# Exploring a nanobody interface with a bacterial PPC domain

The target was a bacterial PPC domain-containing protein: MYKKTKEGIIIGRIGYGEDLLTALLQVAKKENITLAKVEAIGALQRATIFYYHQDIKKYESVRFHEPMEIISLLGNISIKDGEPMVHAHVSLGNSKGELFGGHLASESIVFACEFMIFPLSGVSLERRLDDKTGLFLWDIK

The starting nanobody, numbered sequentially along its chain: QVQLVESGGGLVQVGGSLRLSCVVSGSDSDLPIMGWYRQAPGKRREMVADITSDGTTKYAGSVKGRFTISRDNAKKTSYLQMNNVKPEDTGVYYCRLLVPDFYWGQGTQVTVSS

Predicted starting complex, target first:
């Protein structure tokens, strides 16, 4: 559920039990977002994040099977292969105040989440495979 | 590099069955949600089914009761069993993986004929 400001900023909540990444992606699709900044705070019932091993150019997943605070979610939305992509990293806190972070993945299930999406215009960005990193990065010309 | 390869498409008669497969390579961890989407000529790509790593499924209303999504986590493969197919099921079927960099396969054509 979300509202738009006069400036076009999207402000909303992700529902209890929803997948955080999938829900943000659904907003991006519904609003035809091609480029944006995204932020969020809240709490997850459980979480999945990824870490990129730079030397072997491979991701490893890390799962948390316990409630986690969303200390921060910071990311962007852009187009990859003609479809919107939500690229976000999170900092997660446990009940002892320990922090863990990584790339947000699906199967991160919301307890409560408030988000803002800042659509941007006047710039067109594509993601292309970068041979040096093995990642799909913005092609800035 | 993560890659997704769909297979199993082809021609199928109305009321028939077809099984699609999507093999994921280039990932060393367990995969989170996997999905199947389809695109009919001149239409938007639409969700068909999703399945979580622990087997929880979600279906588009138009395929519920006729299609079944499943996965083999050891083989990093998802399957879409299409039963009692209808002409409106014709289209290119894509698997989707929601991991870093969001991946789509190249698609496999399904054509339902009478």
């Amino acid at each position: 559920m979300y509202k738009k400001t006069k400036e076009g900023i999207i402000i909303g909540r992700i529902g209890y039990g929803e997948d955080l990444l999938t829900a943000l992606l659904q907003v991006a699709k519904k609003e035809n977002i091609t480029l944006a900044k995204v932020e969020a705070i809240g709490a997850l019932q459980r979480a999945t994040i990824f870490y990129y091993h730079q030397d072997i150019k491979k991701y490893e997943s890390v799962r948390f099977h316990e409630p986690m605070e969303i200390i921060s979610l910071l990311g962007n939305i852009s187009i990859k292969d003609g479809e919107p992509m939500v690229h976000a990293h999170v900092s997660l806190g446990n009940s002892k105040g320990e922090l863990f972070g990584g790339h947000l993945a699906s199967e991160s299930i919301v307890f409560a989440c408030e988000f803002m999406i800042f659509p941007l215009s006047g710039v067109s960005l594509e993601r292309r495979l970068d041979d040096k990193t093995g990642l799909f990065l913005w092609d800035i010309k | 590099q993560v890659q997704l390869v769909e297979s199993g498409g082809g021609l199928v008669q109305v009321g028939g069955s077809l099984r699609l497969s999507c093999v994921v390579s280039g990932s060393d961890s367990d995969l989170p949600i996997m999905g199947w989407y389809r695109q009919a000529p001149g239409k938007r790509r639409e969700m068909v089914a999703d399945i979580t790593s622990d087997g929880t499924t979600k279906y588009a209303g138009s395929v519920k009761g006729r299609f079944t999504i499943s996965r083999d986590n050891a083989k990093k493969t998802s399957y879409l069993q299409m039963n009692n197919v209808k002409p409106e099921d014709t289209g290119v079927y894509y698997c989707r993986l929601l991991v870093p960099d969001f991946y789509w396969g190249q698609g496999t054509q399904v054509t339902v004929s009478s």

Nothing was measured at the bench; all structures and effects on binding here are computational predictions.

## CDR1 and CDR3 around the target's Phe50 and Lys80

The first mutant, Ser29→Gly/Leu31→Val, altered CDR1 of the nanobody, where Ser29 had grazed the target's Tyr59, Glu60 and Ser61, and Leu31 had brushed Arg63. Predicted affinity was lower than for the starting design, which remained the baseline. Neither new residue held a steady contact. Glycine's flexibility may have loosened the loop, although contacts also shifted in CDR3.

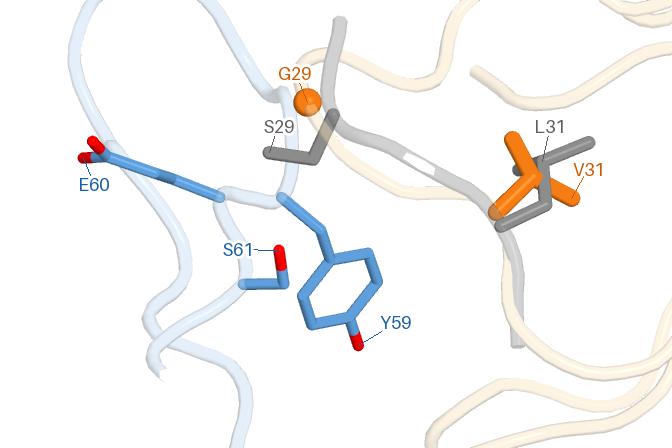
Ser29→Gly/Leu31→Val beside the target's Tyr59, Glu60 and Ser61, with old side chains gray, new ones orange and target residues blue. Throughout, dashed lines are the polar contacts of just the one model drawn; the description keeps to bonds found in a majority of the models.

Asp101→Pro/Phe102→Met changed CDR3. Both original residues had made backbone hydrogen bonds to the target's Lys80; Asp101 also lay against Phe136, and Phe102 against Leu21, Leu25, Met85 and Val86. This mutant underperformed badly in silico and could not be placed reliably on the target. Proline's restricted backbone or the loss of the aromatic ring could have been responsible.

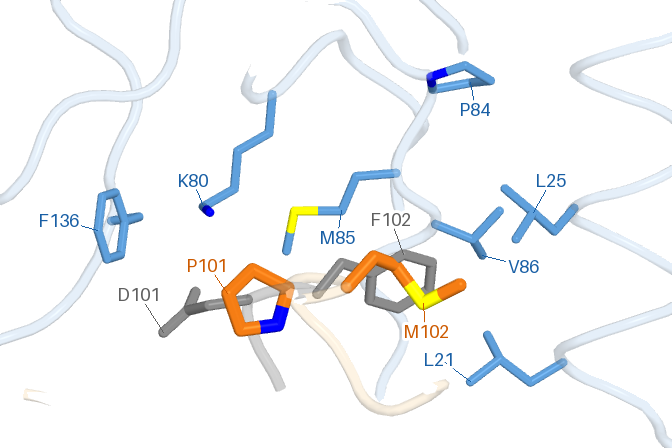
Asp101→Pro/Phe102→Met laid onto the earlier pose, near the target's Leu21, Leu25, Lys80, Met85 and Phe136.

Pro32→Leu/Val99→Leu involved both loops. Pro32 had rested on the target's Phe50, Ser106 and Glu107, and Val99 on Phe50. Predicted affinity increased greatly, making this the new baseline. Leu32 contacted the target's Thr48, Phe50 and Glu107, while Leu99 kept Phe50 and formed a backbone-to-backbone hydrogen bond with Ser106. Together, the leucines probably covered this nonpolar patch more fully.

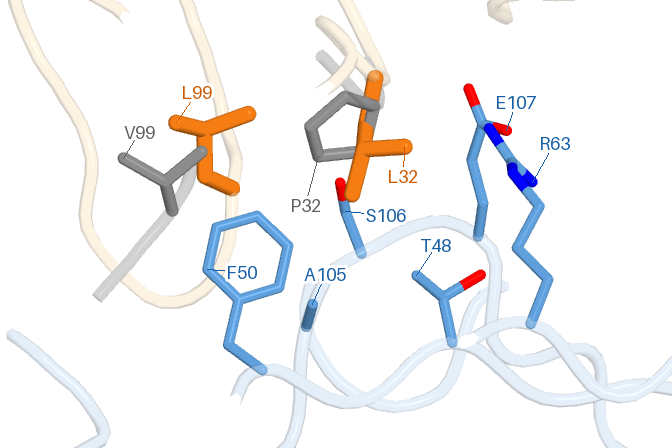
Pro32→Leu/Val99→Leu with the target's Thr48, Phe50, Ser106 and Glu107.

Next came Asp101→Trp/Phe102→Trp. In the new baseline, Asp101 touched the target's Met85 and formed a salt bridge with Lys80, while Phe102 sat against Lys80, Glu83, Pro84 and Met85. Predicted affinity decreased, so the baseline stood. Trp101 spread across the target's Tyr59, Met85, His87, His103, Arg127 and Phe136, and Trp102 reached Leu25 and hydrogen-bonded to the Pro84 backbone. The wider footprint perhaps failed to repay the lost salt bridge.

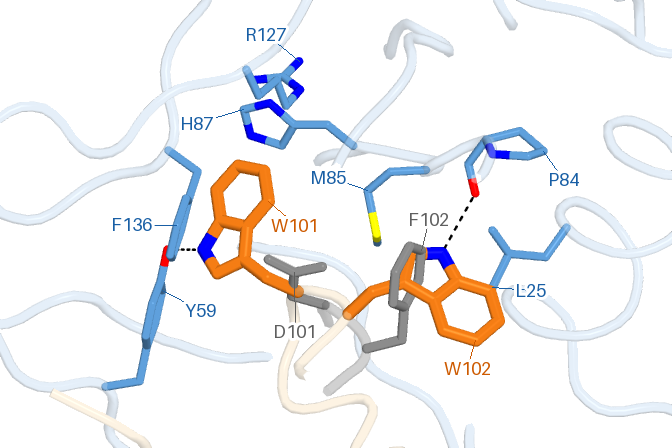
Asp101→Trp/Phe102→Trp among the target's Leu25, Tyr59, Pro84, Met85, His87, Arg127 and Phe136.

In Asp30→Glu/Pro100→Ile, the outgoing Asp30 had only skimmed the target's Phe50, Ser61 and Arg63, whereas Pro100 had packed against Phe50, His103, Leu104 and Ala105. The mutant outperformed the baseline in silico and replaced it. Glu30 formed a salt bridge with the target's Arg63, and Ile100 traded Leu104 for Tyr59. Glutamate's longer reach, isoleucine's fit among aromatic rings, or both may have helped.

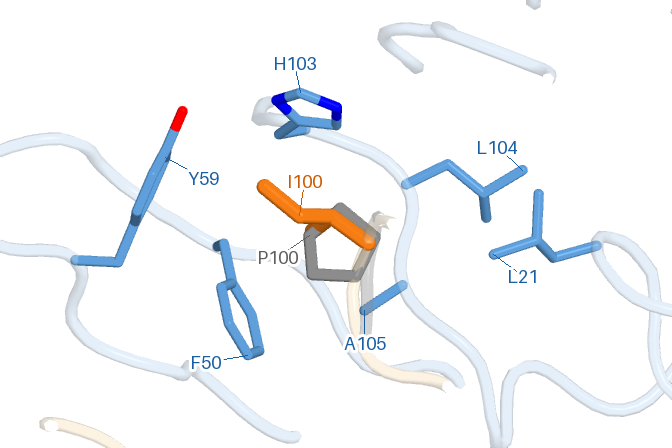
Pro100→Ile with the target's Phe50, Tyr59, His103, Leu104 and Ala105.

## The target's Glu107 and the flanking lysines

Leu32→Ile/Thr52→Ile combined CDR1 and CDR2 replacements. Leu32 had spanned the target's Thr48, Phe50 and Glu107, and Thr52 had leaned on Glu107. Predicted affinity was much lower, and neither was kept. Ile32 exchanged the target's Thr48 for Ser106, while Ile52 still touched Glu107. Branching nearer the backbone may have fitted poorly at 32, or a nonpolar residue at 52 may have been a poor neighbor for the carboxylate.

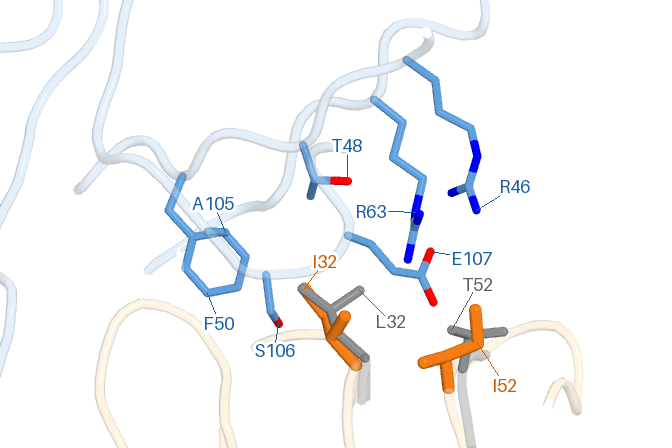
Leu32→Ile/Thr52→Ile near the target's Thr48, Phe50, Ser106 and Glu107.

Asp28→Glu/Tyr103→Arg affected opposite flanks: the nanobody's Asp28 had touched the target's Lys58, and its Tyr103 had just reached Lys80. Predicted affinity decreased sharply. Glu28 preserved its contact, but Arg103 brought a positive charge near Lys80, and the nanobody's Phe102 lost both its packing and its hydrogen bond there. Repulsion was a plausible cause, though untested alone.

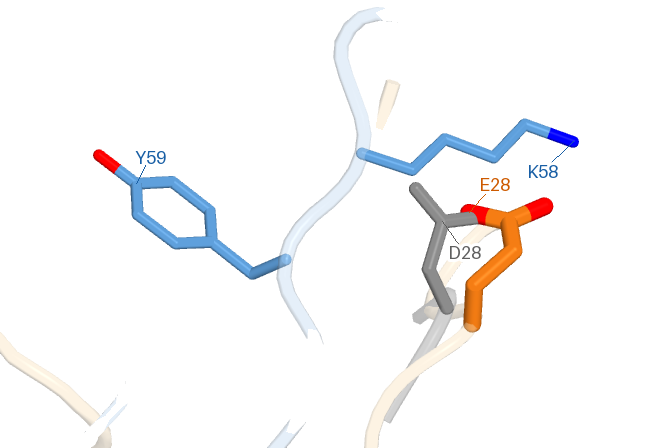
Asp28→Glu beside the target's Lys58 and Tyr59.

With Asp54→Tyr/Asp101→Glu, one replacement fell in CDR2, where Asp54 had brushed the target's Arg46, and the other at the salt bridge to Lys80. Predicted affinity was essentially unchanged, and the baseline stayed. Tyr54 merely grazed the target's Glu107 and Ile109, while Glu101 preserved the salt bridge and the Met85 contact. Either acidic side chain seemed able to serve at 101.

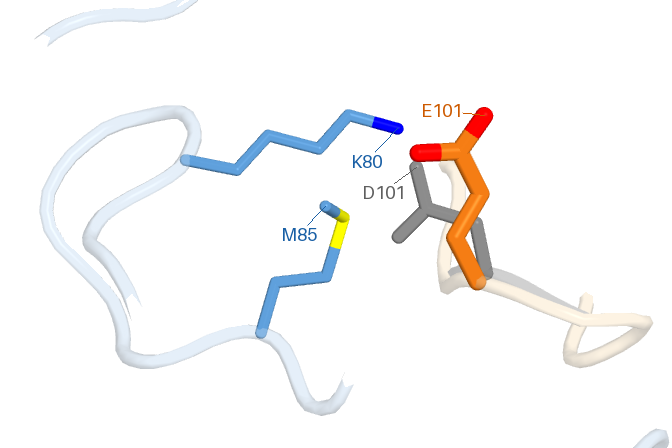
Asp101→Glu with the target's Lys80 and Met85.

Leu32→Pro/Asp101→Thr restored the original proline in place of the leucine on the target's Thr48, Phe50 and Glu107, and replaced Lys80's acidic partner. It underperformed the baseline by a wide margin in silico. Pro32 touched only the target's Ser106 and Glu107, and Thr101 stayed against Lys80 and Met85 without a salt bridge. Weaker packing and lost charge pairing could each have contributed.

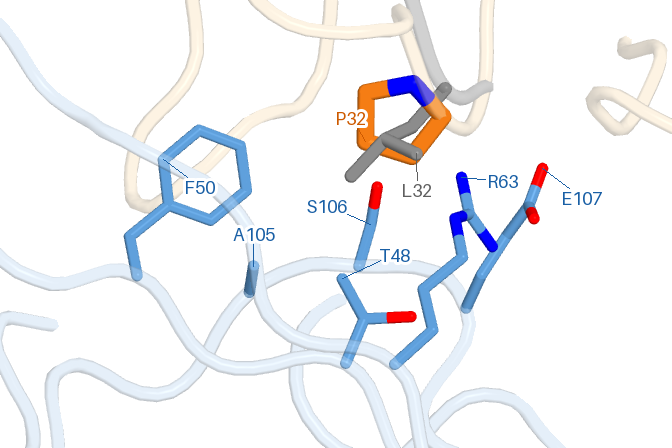
Leu32→Pro with the target's Thr48, Phe50, Ser106 and Glu107.

Leu32→Phe/Thr52→Asp again changed the leucine beside the target's Phe50 and the threonine against Glu107. Predicted affinity was far lower. Phe32 made only glancing contact with the target's Ser106 and Glu107, Asp52 placed a negative charge beside Glu107, and the nanobody's Glu30 lost its salt bridge. An ill-fitting ring and charge repulsion were both likely burdens.

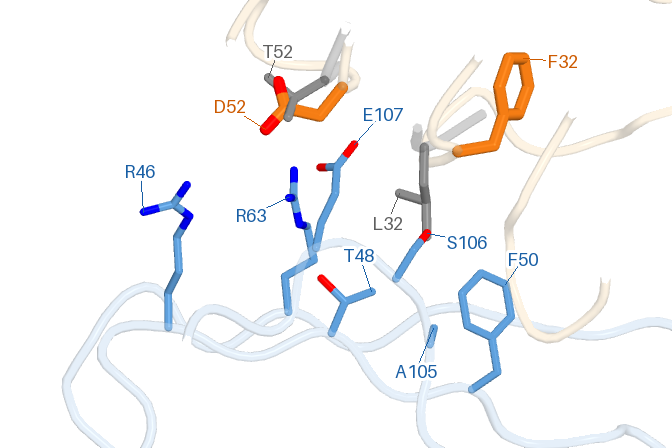
Leu32→Phe/Thr52→Asp near the target's Thr48, Phe50, Arg63 and Glu107.

## Around the target's Ser106 loop and Arg63

Ser29→Ile/Ile33→Gln lay entirely in CDR1. Ser29 had rested on the target's Phe50, and Ile33 on Asp19, Ser106 and Glu107. The mutant underperformed heavily in silico, with no dependable binding pose. That left no contacts to explain the result, although extra bulk at 29 or a polar amide at 33 might have disturbed the loop.

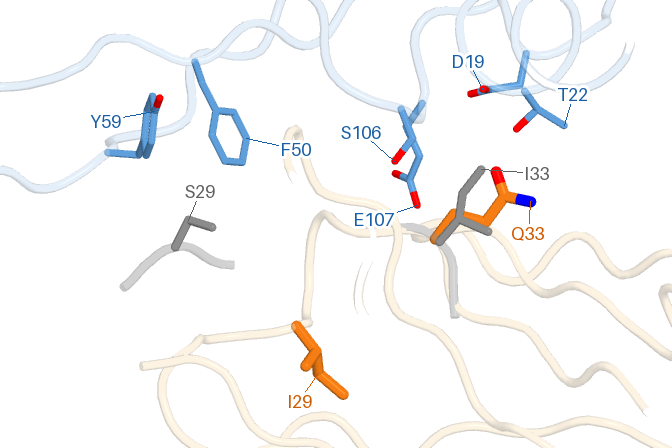
Ser29→Ile/Ile33→Gln laid onto the earlier pose, near the target's Asp19, Phe50, Ser106 and Glu107.

Before Ser53→Asn/Leu98→Ala, the nanobody's Ser53 hydrogen-bonded to the target's Arg63 and Glu107, while Leu98 packed against Ser106 and the helix residues Leu21, Thr22 and Leu25. A large decrease in predicted affinity followed. Only backbone hydrogen bonds survived at these positions, from Asn53 to Glu107 and from Ala98 to Ser106. Alanine was presumably too short to reach the helix, and asparagine did not reproduce the hydroxyl's bonds.

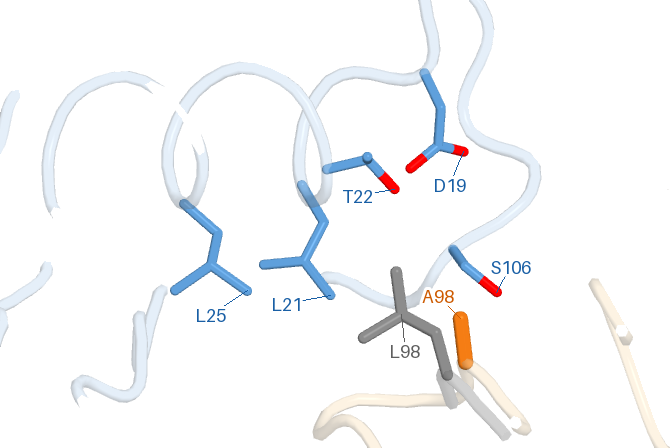
Leu98→Ala with the target's Leu21, Thr22, Leu25 and Ser106.

Leu32→Met/Ser53→Lys exchanged the leucine on the target's Thr48, Phe50 and Glu107, along with the serine linking Arg63 and Glu107. Predicted affinity came out much lower. Met32 kept the target's Thr48 and Glu107 but missed Phe50. Lys53 retained only its backbone bond to Glu107 and sat near Arg63, where like charges probably added to the cost.

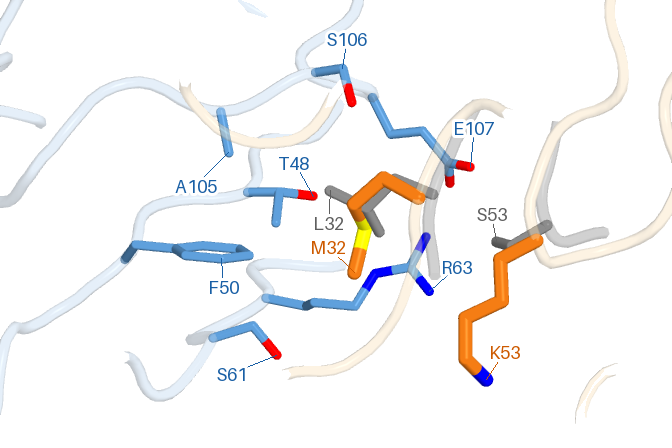
Leu32→Met/Ser53→Lys near the target's Thr48, Phe50, Arg63 and Glu107.

Glu30→Asn/Leu32→Arg replaced the salt-bridge partner of the target's Arg63 and the leucine against Phe50. In silico, it strongly underperformed the baseline. Asn30 found no stable partner, while Arg32 hydrogen-bonded to the target's Ser61 but left Thr48 and Phe50 and approached Arg63. The pair likely turned attraction into repulsion while giving up nonpolar packing.

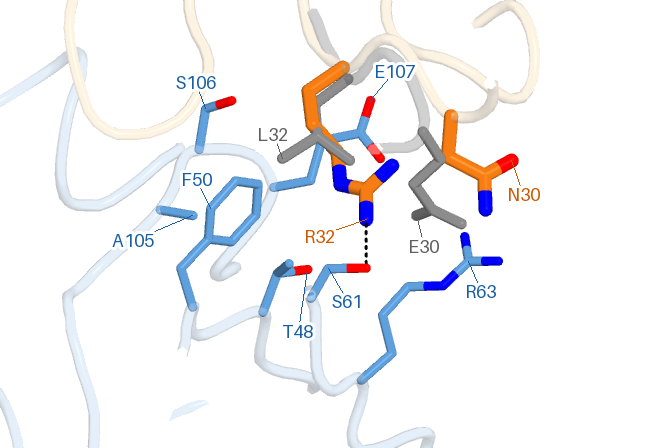
Glu30→Asn/Leu32→Arg near the target's Thr48, Phe50, Ser61 and Arg63.

Ile33→Ala/Ser53→Ala shortened the side chain lying on the target's Asp19, Ser106 and Glu107, and removed the hydroxyl bonded to Arg63 and Glu107. Predicted affinity decreased steeply. Each alanine made just a backbone hydrogen bond to Glu107, suggesting that backbone contacts could not make up for the missing side chains.

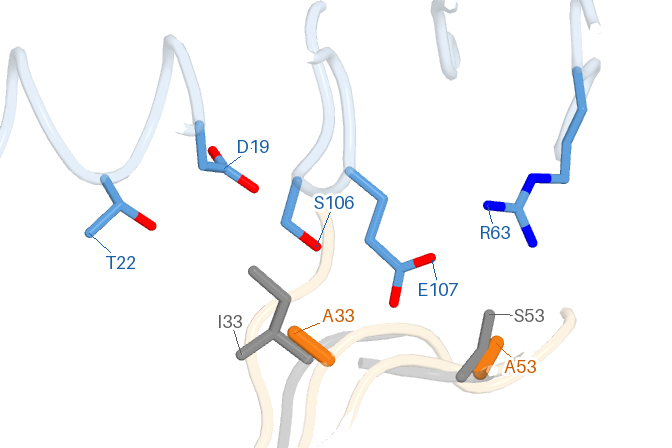
Ile33→Ala/Ser53→Ala with the target's Asp19, Arg63, Ser106 and Glu107.

## The interface as a whole

The best design carried Asp30→Glu/Pro32→Leu/Val99→Leu/Pro100→Ile. Its interface was modelled with confidence, and its predicted affinity was far higher than that of the starting nanobody.

Its sequence: QVQLVESGGGLVQVGGSLRLSCVVSGSDSELLIMGWYRQAPGKRREMVADITSDGTTKYAGSVKGRFTISRDNAKKTSYLQMNNVKPEDTGVYYCRLLLIDFYWGQGTQVTVSS

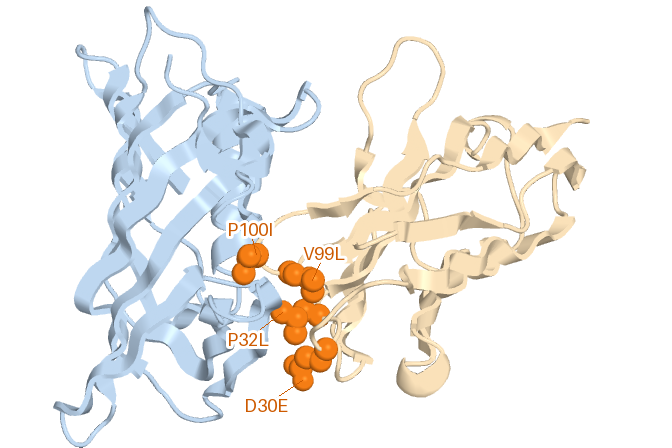
The final complex, with the target pale blue, the nanobody pale orange and side chains that differ from the start as orange spheres.

Because replacements always came in pairs, preferences at single positions remained inferences. The predictions favored aliphatic side chains around the target's Phe50, supplied by the nanobody's Leu32, Leu99 and Ile100. Every mutant that gave up Leu32 underperformed, even with isoleucine or methionine there. Further packing came from the nanobody's Ile33 on the target's Ser106–Glu107 loop, Leu98 on its helix, and Phe102 by its Leu25 and Met85.

Around that core, the predictions favored glutamate at nanobody position 30 for the target's Arg63, either acidic residue at 101 for Lys80, and a small hydroxyl at 53 between Arg63 and Glu107. They argued against positive charges near the target's Arg63 or Lys80, a negative charge at 52 beside Glu107, alanine in place of the packing side chains, and bulk at the expense of a salt bridge.